Mutational analysis of a minibinder against a VCBS repeat-containing protein

The binder covers a stretch of β-strands with their adjoining loops, together with the N-terminal helix, of a VCBS repeat-containing protein from Bacteroidota. The strands present hydrophobic side chains bordered by charged ones, and the helix is largely nonpolar.

Target sequence: MKYYLIFSFFLIANLASAQSTRKIVKDFDGDGKKDSVFIDSDKDILMLWLSTQKYKRVESKEITHLNFGNTLVATTKGFEFWNDYDRSGFISVFEYNKTAKKMQLVKMRRSDDILGRDDPNQRLYESSVNLLTNKYVGVIETEVKGKVVKKFINAEMVFPKTYLDTFSDLINFDYQDKCIALYNKNRGRN

Starting binder, with 66 residues and three helices: MRRNLPSFLERFLRYLEYYLFDSDDEEALETVLAHFLELYSKIKNPEYKKEFLEVFEEILEAYEKR

Predicted complex (target, then binder):
Amino acid sequence: MKYYLIFSFFLIANLASAQSTRKIVKDFDGDGKKDSVFIDSDKDILMLWLSTQKYKRVESKEITHLNFGNTLVATTKGFEFWNDYDRSGFISVFEYNKTAKKMQLVKMRRSDDILGRDDPNQRLYESSVNLLTNKYVGVIETEVKGKVVKKFINAEMVFPKTYLDTFSDLINFDYQDKCIALYNKNRGRN
Amino acid sequence: MRRNLPSFLERFLRYLEYYLFDSDDEEALETVLAHFLELYSKIKNPEYKKEFLEVFEEILEAYEKR
Repeated sequence: MKYYLIFSFFLIANLASAQSTRKIVKDFDGDGKKDSVFIDSDKDILMLWLSTQKYKRVESKEITHLNFGNTLVATTKGFEFWNDYDRSGFISVFEYNKTAKKMQLVKMRRSDDILGRDDPNQRLYESSVNLLTNKYVGVIETEVKGKVVKKFINAEMVFPKTYLDTFSDLINFDYQDKCIALYNKNRGRN
Repeated sequence: MRRNLPSFLERFLRYLEYYLFDSDDEEALETVLAHFLELYSKIKNPEYKKEFLEVFEEILEAYEKR
């Protein structure tokens, strides 16, 4: 039983593994033709080609800290860009906006493994923000007597409307600063 | 999930756990599972390689029992 499920996932993953960690080919804009997105580690940017734009190359702004483990993940509605730092990791979620005819940053997720090291019971701080609704949700995980306890933080966060051609990791760091501020407000309120 | 792993591998496994338990996006899960295989193949440290697979197996076992 145990190994059957694990083997099934490995087989499915091998059969579905047509994407590289740094390039995705799929229909992002809904016209039935393949589009592509690519992490260019020589230029430290994301590159995008949309069929509805005659495959004109679109470039992000510079990703100033494109780190080991950077990854593209295909999703049902678009793609995610994963970038990992020593103490934290970011997921930037892109979906196609038909009105703008561009891939839009709709959500950011952040994980921080270090931000509570002076709290012997804290294990994790994870969060997400929806840039379309301005809804932030954060989760602080602590260990109390060997049991994980979750504390939720709800807030409003506003970011500028951002598309692939205006995206840089500066918006991730703006998000990080706001996450740290909320964490510090809430860590002592047990 | 505090294990004897580099932070980025541990974080990857937490993301995989999210897509397995908390997301209904099957395409994302397939991509993340493919990325697991790629990362696993690239790990040179035998202790890290063993631990990475063991945590993955624990995640899958937990999913099976949910």

All structures and outcomes here are computed, and none rests on a measurement. Each candidate carries two binder mutations and is compared with its parent, the best design so far.

The first candidate, Y15W/Y18W, alters helix 1, where Tyr15 rests on target Trp82 and Ile91 and Tyr18 on target Arg109. What follows for predicted binding is severe impairment. No reliable pose emerges; the larger indole rings may crowd the strand surface.

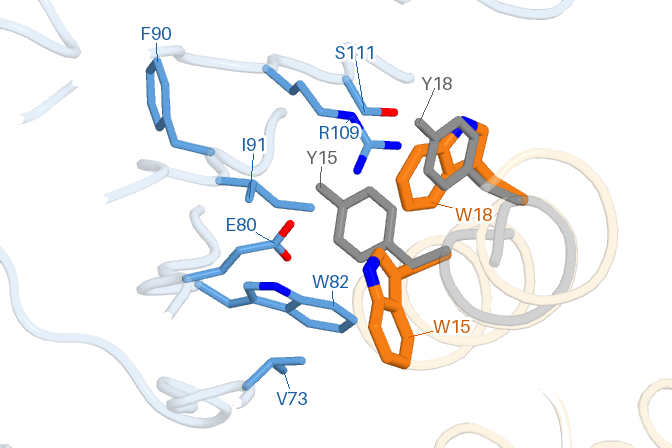
Y15W/Y18W overlaid on the parent's pose near target Trp82, Ile91 and Arg109, with old side chains gray, new ones orange and target residues blue. Here and below, any dashes link polar atoms that lie close in one sampled model; some don't hold up in repeat predictions, and the text doesn't count them.

In F12Y/E64Q, the original Phe12 lies against target Trp82 and Glu64 grazes target Lys2 and Leu5. There is reason to expect about the same binding. Tyr12 keeps the aromatic contact and Gln64 settles against Leu5, suggesting that both conservative changes are accommodated. The parent is retained.

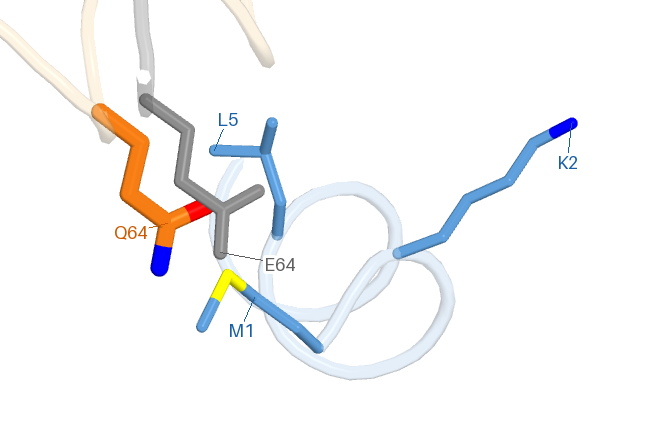
E64Q beside target Met1, Lys2 and Leu5.

E27D/A34L changes helix 2, where Glu27 forms a salt bridge with target Lys26 and Ala34 brushes target Ala13 and Ser17. Predicted affinity falls far below the parent's, with no dependable pose. The shorter aspartate may fail to reach the lysine, or leucine may crowd the target helix.

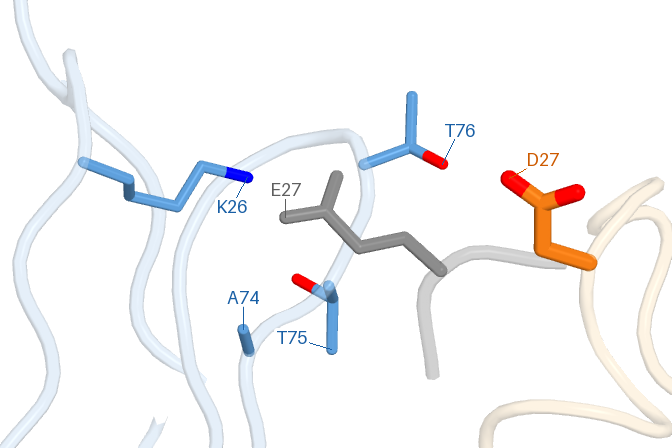
E27D overlaid on the parent's pose near target Lys26, Ala74 and Thr75.

L53F/L60I replaces two helix 3 leucines: Leu53 has no stable target contact, and Leu60 touches target Ile6. The computed result is no net effect, and the parent stays. Phe53 reaches target Phe10 and Ile60 meets Leu5 and Ile6, so extra nonpolar contact here appears to add little.

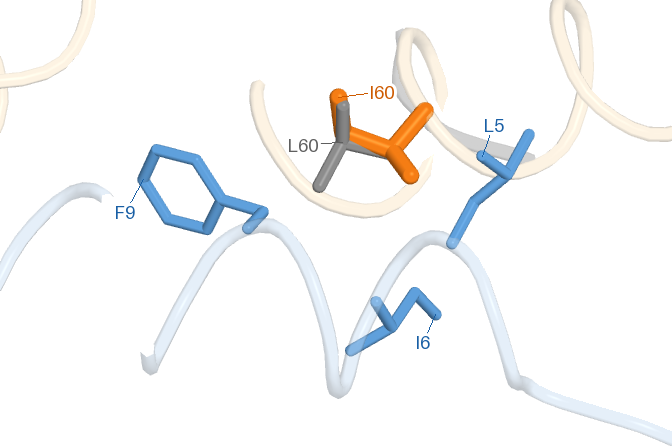
L60I beside target Leu5, Ile6 and Phe9.

R11Q/L60Y changes the same Leu60 along with Arg11, which forms salt bridges with target Asp84 and Asp113. Binding is expected to be much weaker, and the binder cannot be placed reliably. Neutral glutamine cannot replace those charge pairs, a plausible cause, although the bulky tyrosine may contribute.

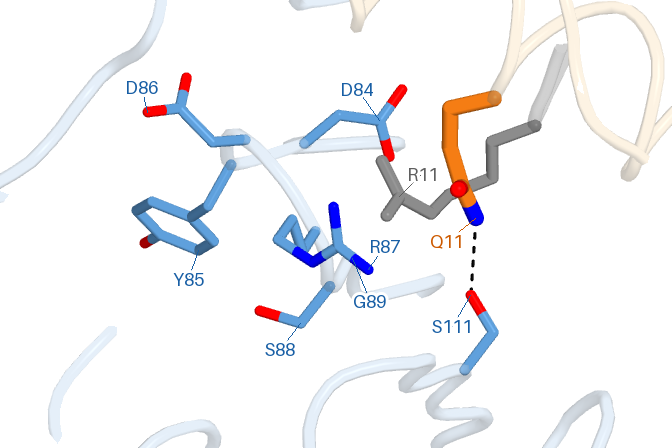
R11Q beside target Asp84, Ser88, Gly89 and Ser111.

R11P/E27G removes the side chains that pair with those target aspartates and with target Lys26. Modelled affinity is greatly decreased relative to the parent, without a credible pose. Besides sacrificing salt bridges, proline and glycine may destabilize their helices.

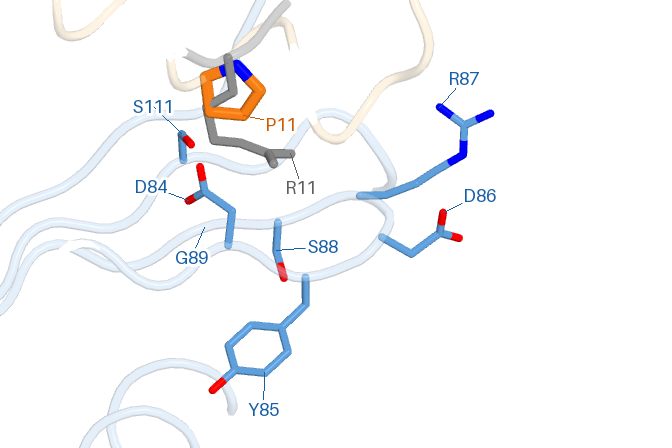
R11P beside target Asp84, Ser88, Gly89 and Ser111.

R3K/Y15Q changes Arg3, a loop residue with no lasting target contact, and Tyr15, which lies on target Trp82 and Ile91. The predicted consequence is enhanced binding, and this candidate becomes the parent. In a shifted pose, Gln15 keeps both contacts and adds a hydrogen bond to target Arg109, while Lys3 stays unengaged. A slimmer polar side chain may suit this partly charged site, though the mutations are not tested separately.

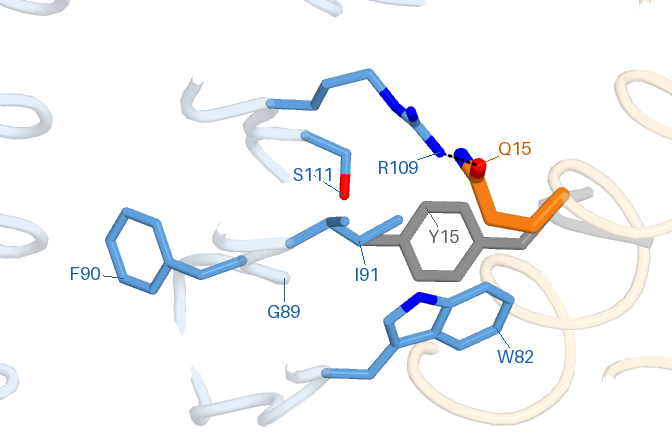
Y15Q beside target Trp82, Ile91 and Arg109.

F36K/E57G replaces Phe36, now without a stable target contact, and Glu57, which touches target Tyr4 and makes a backbone hydrogen bond with it. There is reason to expect weaker binding. The pose moves, Gly57 loses Tyr4, and Lys36 only skims target Phe10. The lost contact or a less stable binder fold could be responsible.

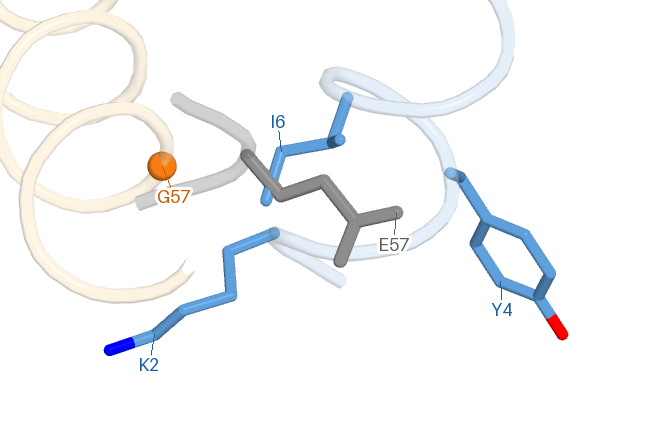
E57G beside target Lys2, Tyr4 and Ile6.

S7E/Y19L alters two hydrogen-bonding residues in helix 1: Ser7 bonds to target Asp113, and Tyr19 to target Glu80 and Arg109 while leaning on Trp82. Predicted affinity drops far below the parent's, and no pose is trustworthy. Glutamate may repel Asp113, and leucine lacks a hydroxyl for the tyrosine's bonds.

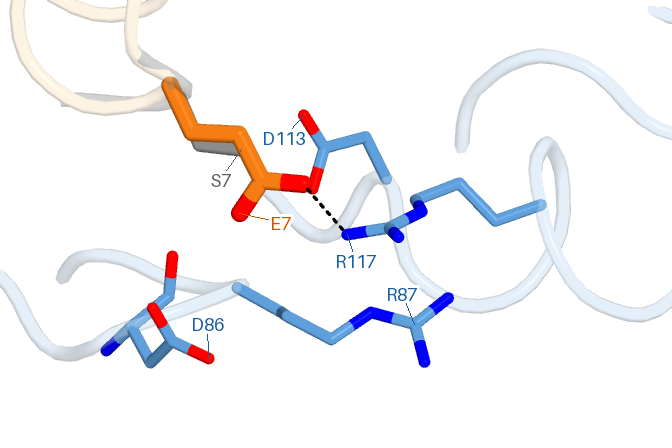
S7E beside target Asp86, Arg87, Asp113 and Arg117.

F8S/T31S trims Phe8, which contacts target Phe68 and Asp84, and Thr31, which touches target Val73 and bonds to the Ala74 backbone. Modelled binding is enhanced, and both mutations are carried forward. Ser8 largely withdraws, while Ser31 preserves both interactions. The smaller side chains may permit the accompanying shift in pose, in which binder Arg11 gains a hydrogen bond to the backbone of target Arg87.

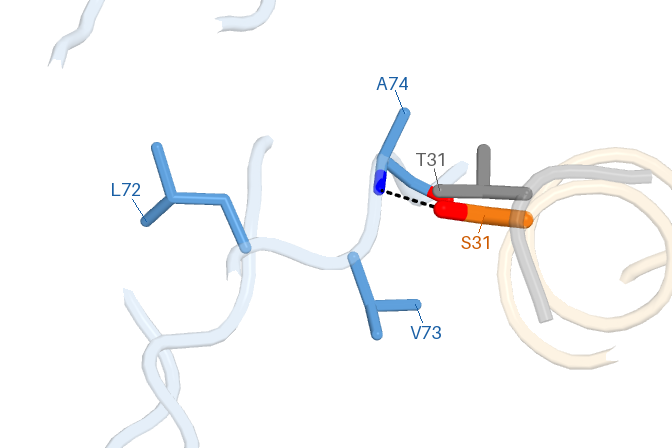
T31S beside target Leu72, Val73 and Ala74.

Y19Q/D25L replaces Tyr19, the partner of target Glu80 and Arg109, and loop residue Asp25, which bonds to the side chain and backbone of target Thr76. Much weaker binding is expected. In an altered pose, Gln19 holds Glu80 but not Arg109, Leu25 makes neither Thr76 bond, and binder Glu27 loses its salt bridge. New packing apparently fails to repay these polar losses.

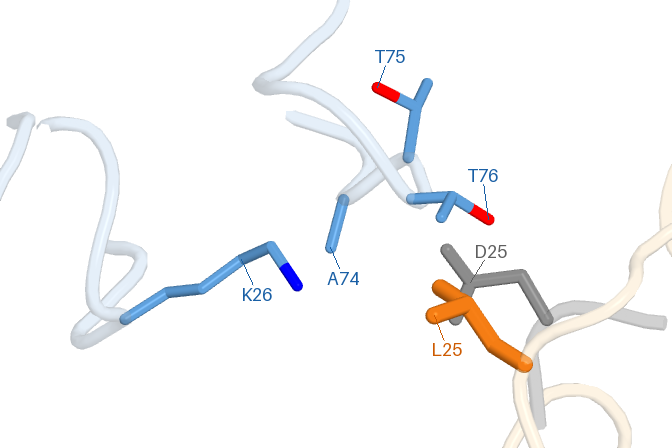
D25L near target Lys26, Ala74, Thr75 and Thr76, with the parent overlaid on the candidate's pose.

K3R/E10D restores arginine at the unengaged position 3 and shortens Glu10, which touches target Leu124. Predicted affinity roughly matches that of the parent, which is kept. Neither new residue holds a target contact. This hints that Y15Q mattered more than R3K in their joint gain.

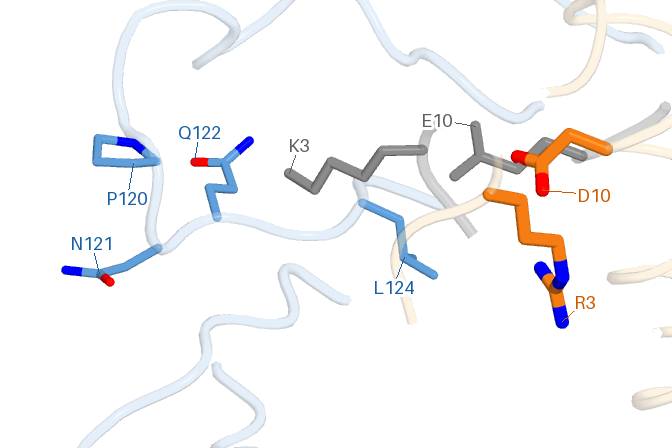
K3R/E10D beside target Pro120, Asn121, Gln122 and Leu124.

E17L/E30S replaces Glu17, which has no persistent target contact, and Glu30, which grazes target Ala16. What follows in the prediction is a large impairment. Leu17 stays free and Ser30 brushes target Ala13, so local contacts do not explain the result. Elsewhere, binder Arg14 loses its salt bridge to target Glu126 and binder Tyr19 leaves Trp82, suggesting an indirect effect.

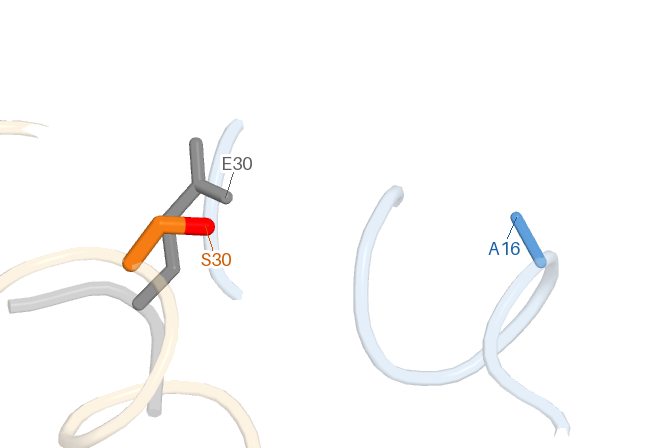
E30S beside target Ala16.

H35Y/L37K alters helix 2, where His35 bonds to the backbone of target Gly69 and touches Thr71, and Leu37 lies on target Phe10 and Ala13. There is reason to expect stronger binding, and the candidate becomes the parent. Tyr35 bonds to the backbone of target Asn70 and extends to Trp82, while Lys37 bonds to target Asn14 and Ser17. Either longer side chain may help by bringing a polar tip to new partners.

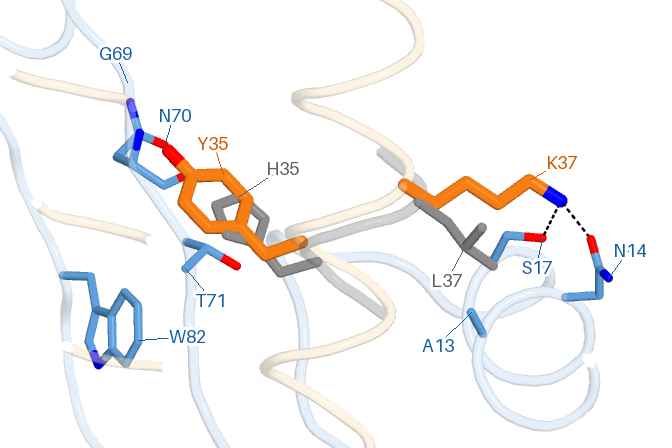
H35Y/L37K beside target Asn14, Ser17, Asn70, Thr71 and Trp82.

In E10M/Y63F, the original Glu10 contacts target Leu124 and Tyr63 contacts target Phe9. Computed affinity is about level with the parent, which stands. Met10 scarcely reaches Leu124 and Phe63 moves to target Leu5. Both positions seem tolerant, in keeping with the earlier E10D result.

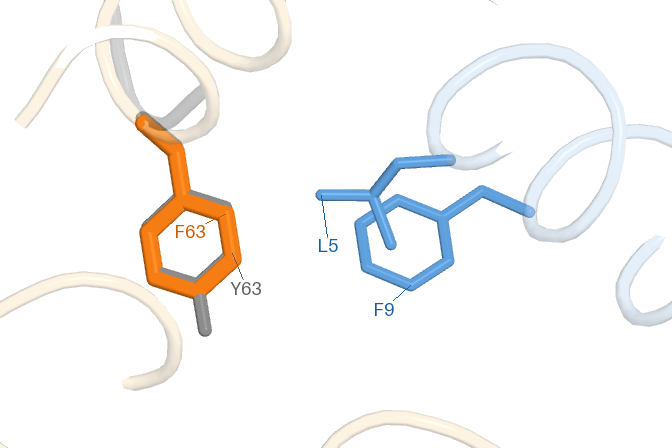
Y63F beside target Leu5 and Phe9.

Y18D/E27I replaces Tyr18, which rests on target Arg109, and Glu27, which pairs with target Lys26 and touches Thr75. The predicted consequence is severely impaired binding, with no reliable pose. Isoleucine cannot form the salt bridge and aspartate offers the arginine no aromatic face, so either loss could account for it.

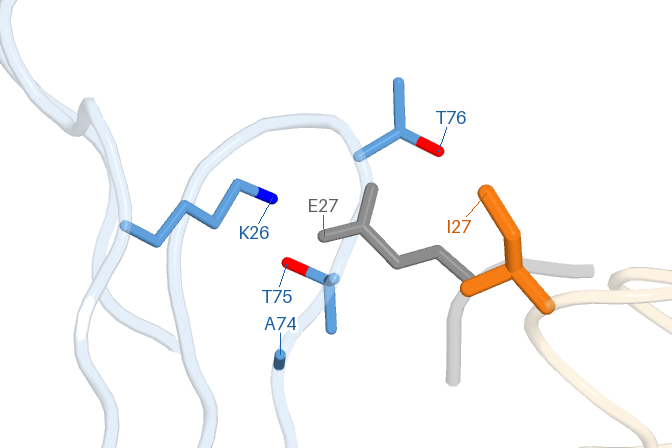
E27I overlaid on the parent's pose near target Lys26, Ala74 and Thr75.

R14F/S31N changes Arg14, which forms salt bridges with target Glu126 and Glu141 despite nearby Arg123, and Ser31, which contacts target Val73 and Ala74. Binding is expected to weaken. Phe14 merely rests against Glu126, and Asn31 keeps the Ala74 bond but leaves Val73. Binder Ala28 also loses its backbone bond to Ala74. Lost charge pairing and a poorer fit along the strand are both plausible causes.

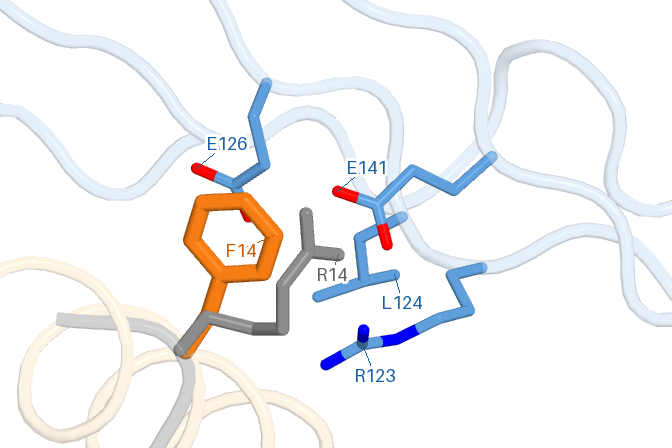
R14F beside target Arg123, Leu124, Glu126 and Glu141.

The best design overall carries R3K/F8S/Y15Q/T31S/H35Y/L37K. It has a confidently modelled interface and is predicted to bind far better than the starting binder.

Final sequence: MRKNLPSSLERFLRQLEYYLFDSDDEEALESVLAYFKELYSKIKNPEYKKEFLEVFEEILEAYEKR

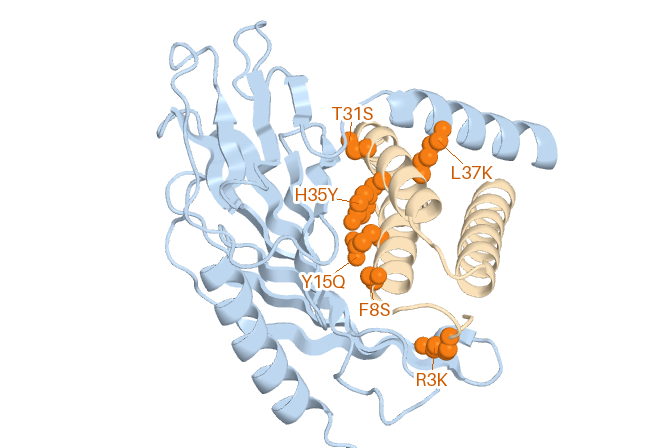
The final complex, with the target pale blue, the binder pale orange and side chains that differ from the start as orange spheres.

The predictions favor a binder that surrounds target Trp82 and Val73 with nonpolar contact and satisfies the polar groups around them. On binder helix 1, they favor arginines at 11 and 14 facing the target's acidic residues, an aromatic ring at 12, glutamine at 15, and tyrosines at 18 and 19 beside target Arg109. In the following loop and helix 2, they favor Asp25 for target Thr76, Glu27 for target Lys26, Val32 and Tyr35 against Trp82, and Lys37 toward the polar part of the target helix. Small serines at 8 and 31 are favored together, while positions 3, 10, 53, 63 and 64 appear more permissive.

The predictions disfavor removing the charges at binder positions 11, 14 and 27, shortening Glu27, adding bulk at 15 and 18, giving up the hydrogen bonds at 7, 19 and 25, and placing proline or glycine in the helices. Residues with little direct contact, such as Glu17 and Glu30, are not necessarily safe to change. Because all mutations come in pairs, each single-position preference remains an inference.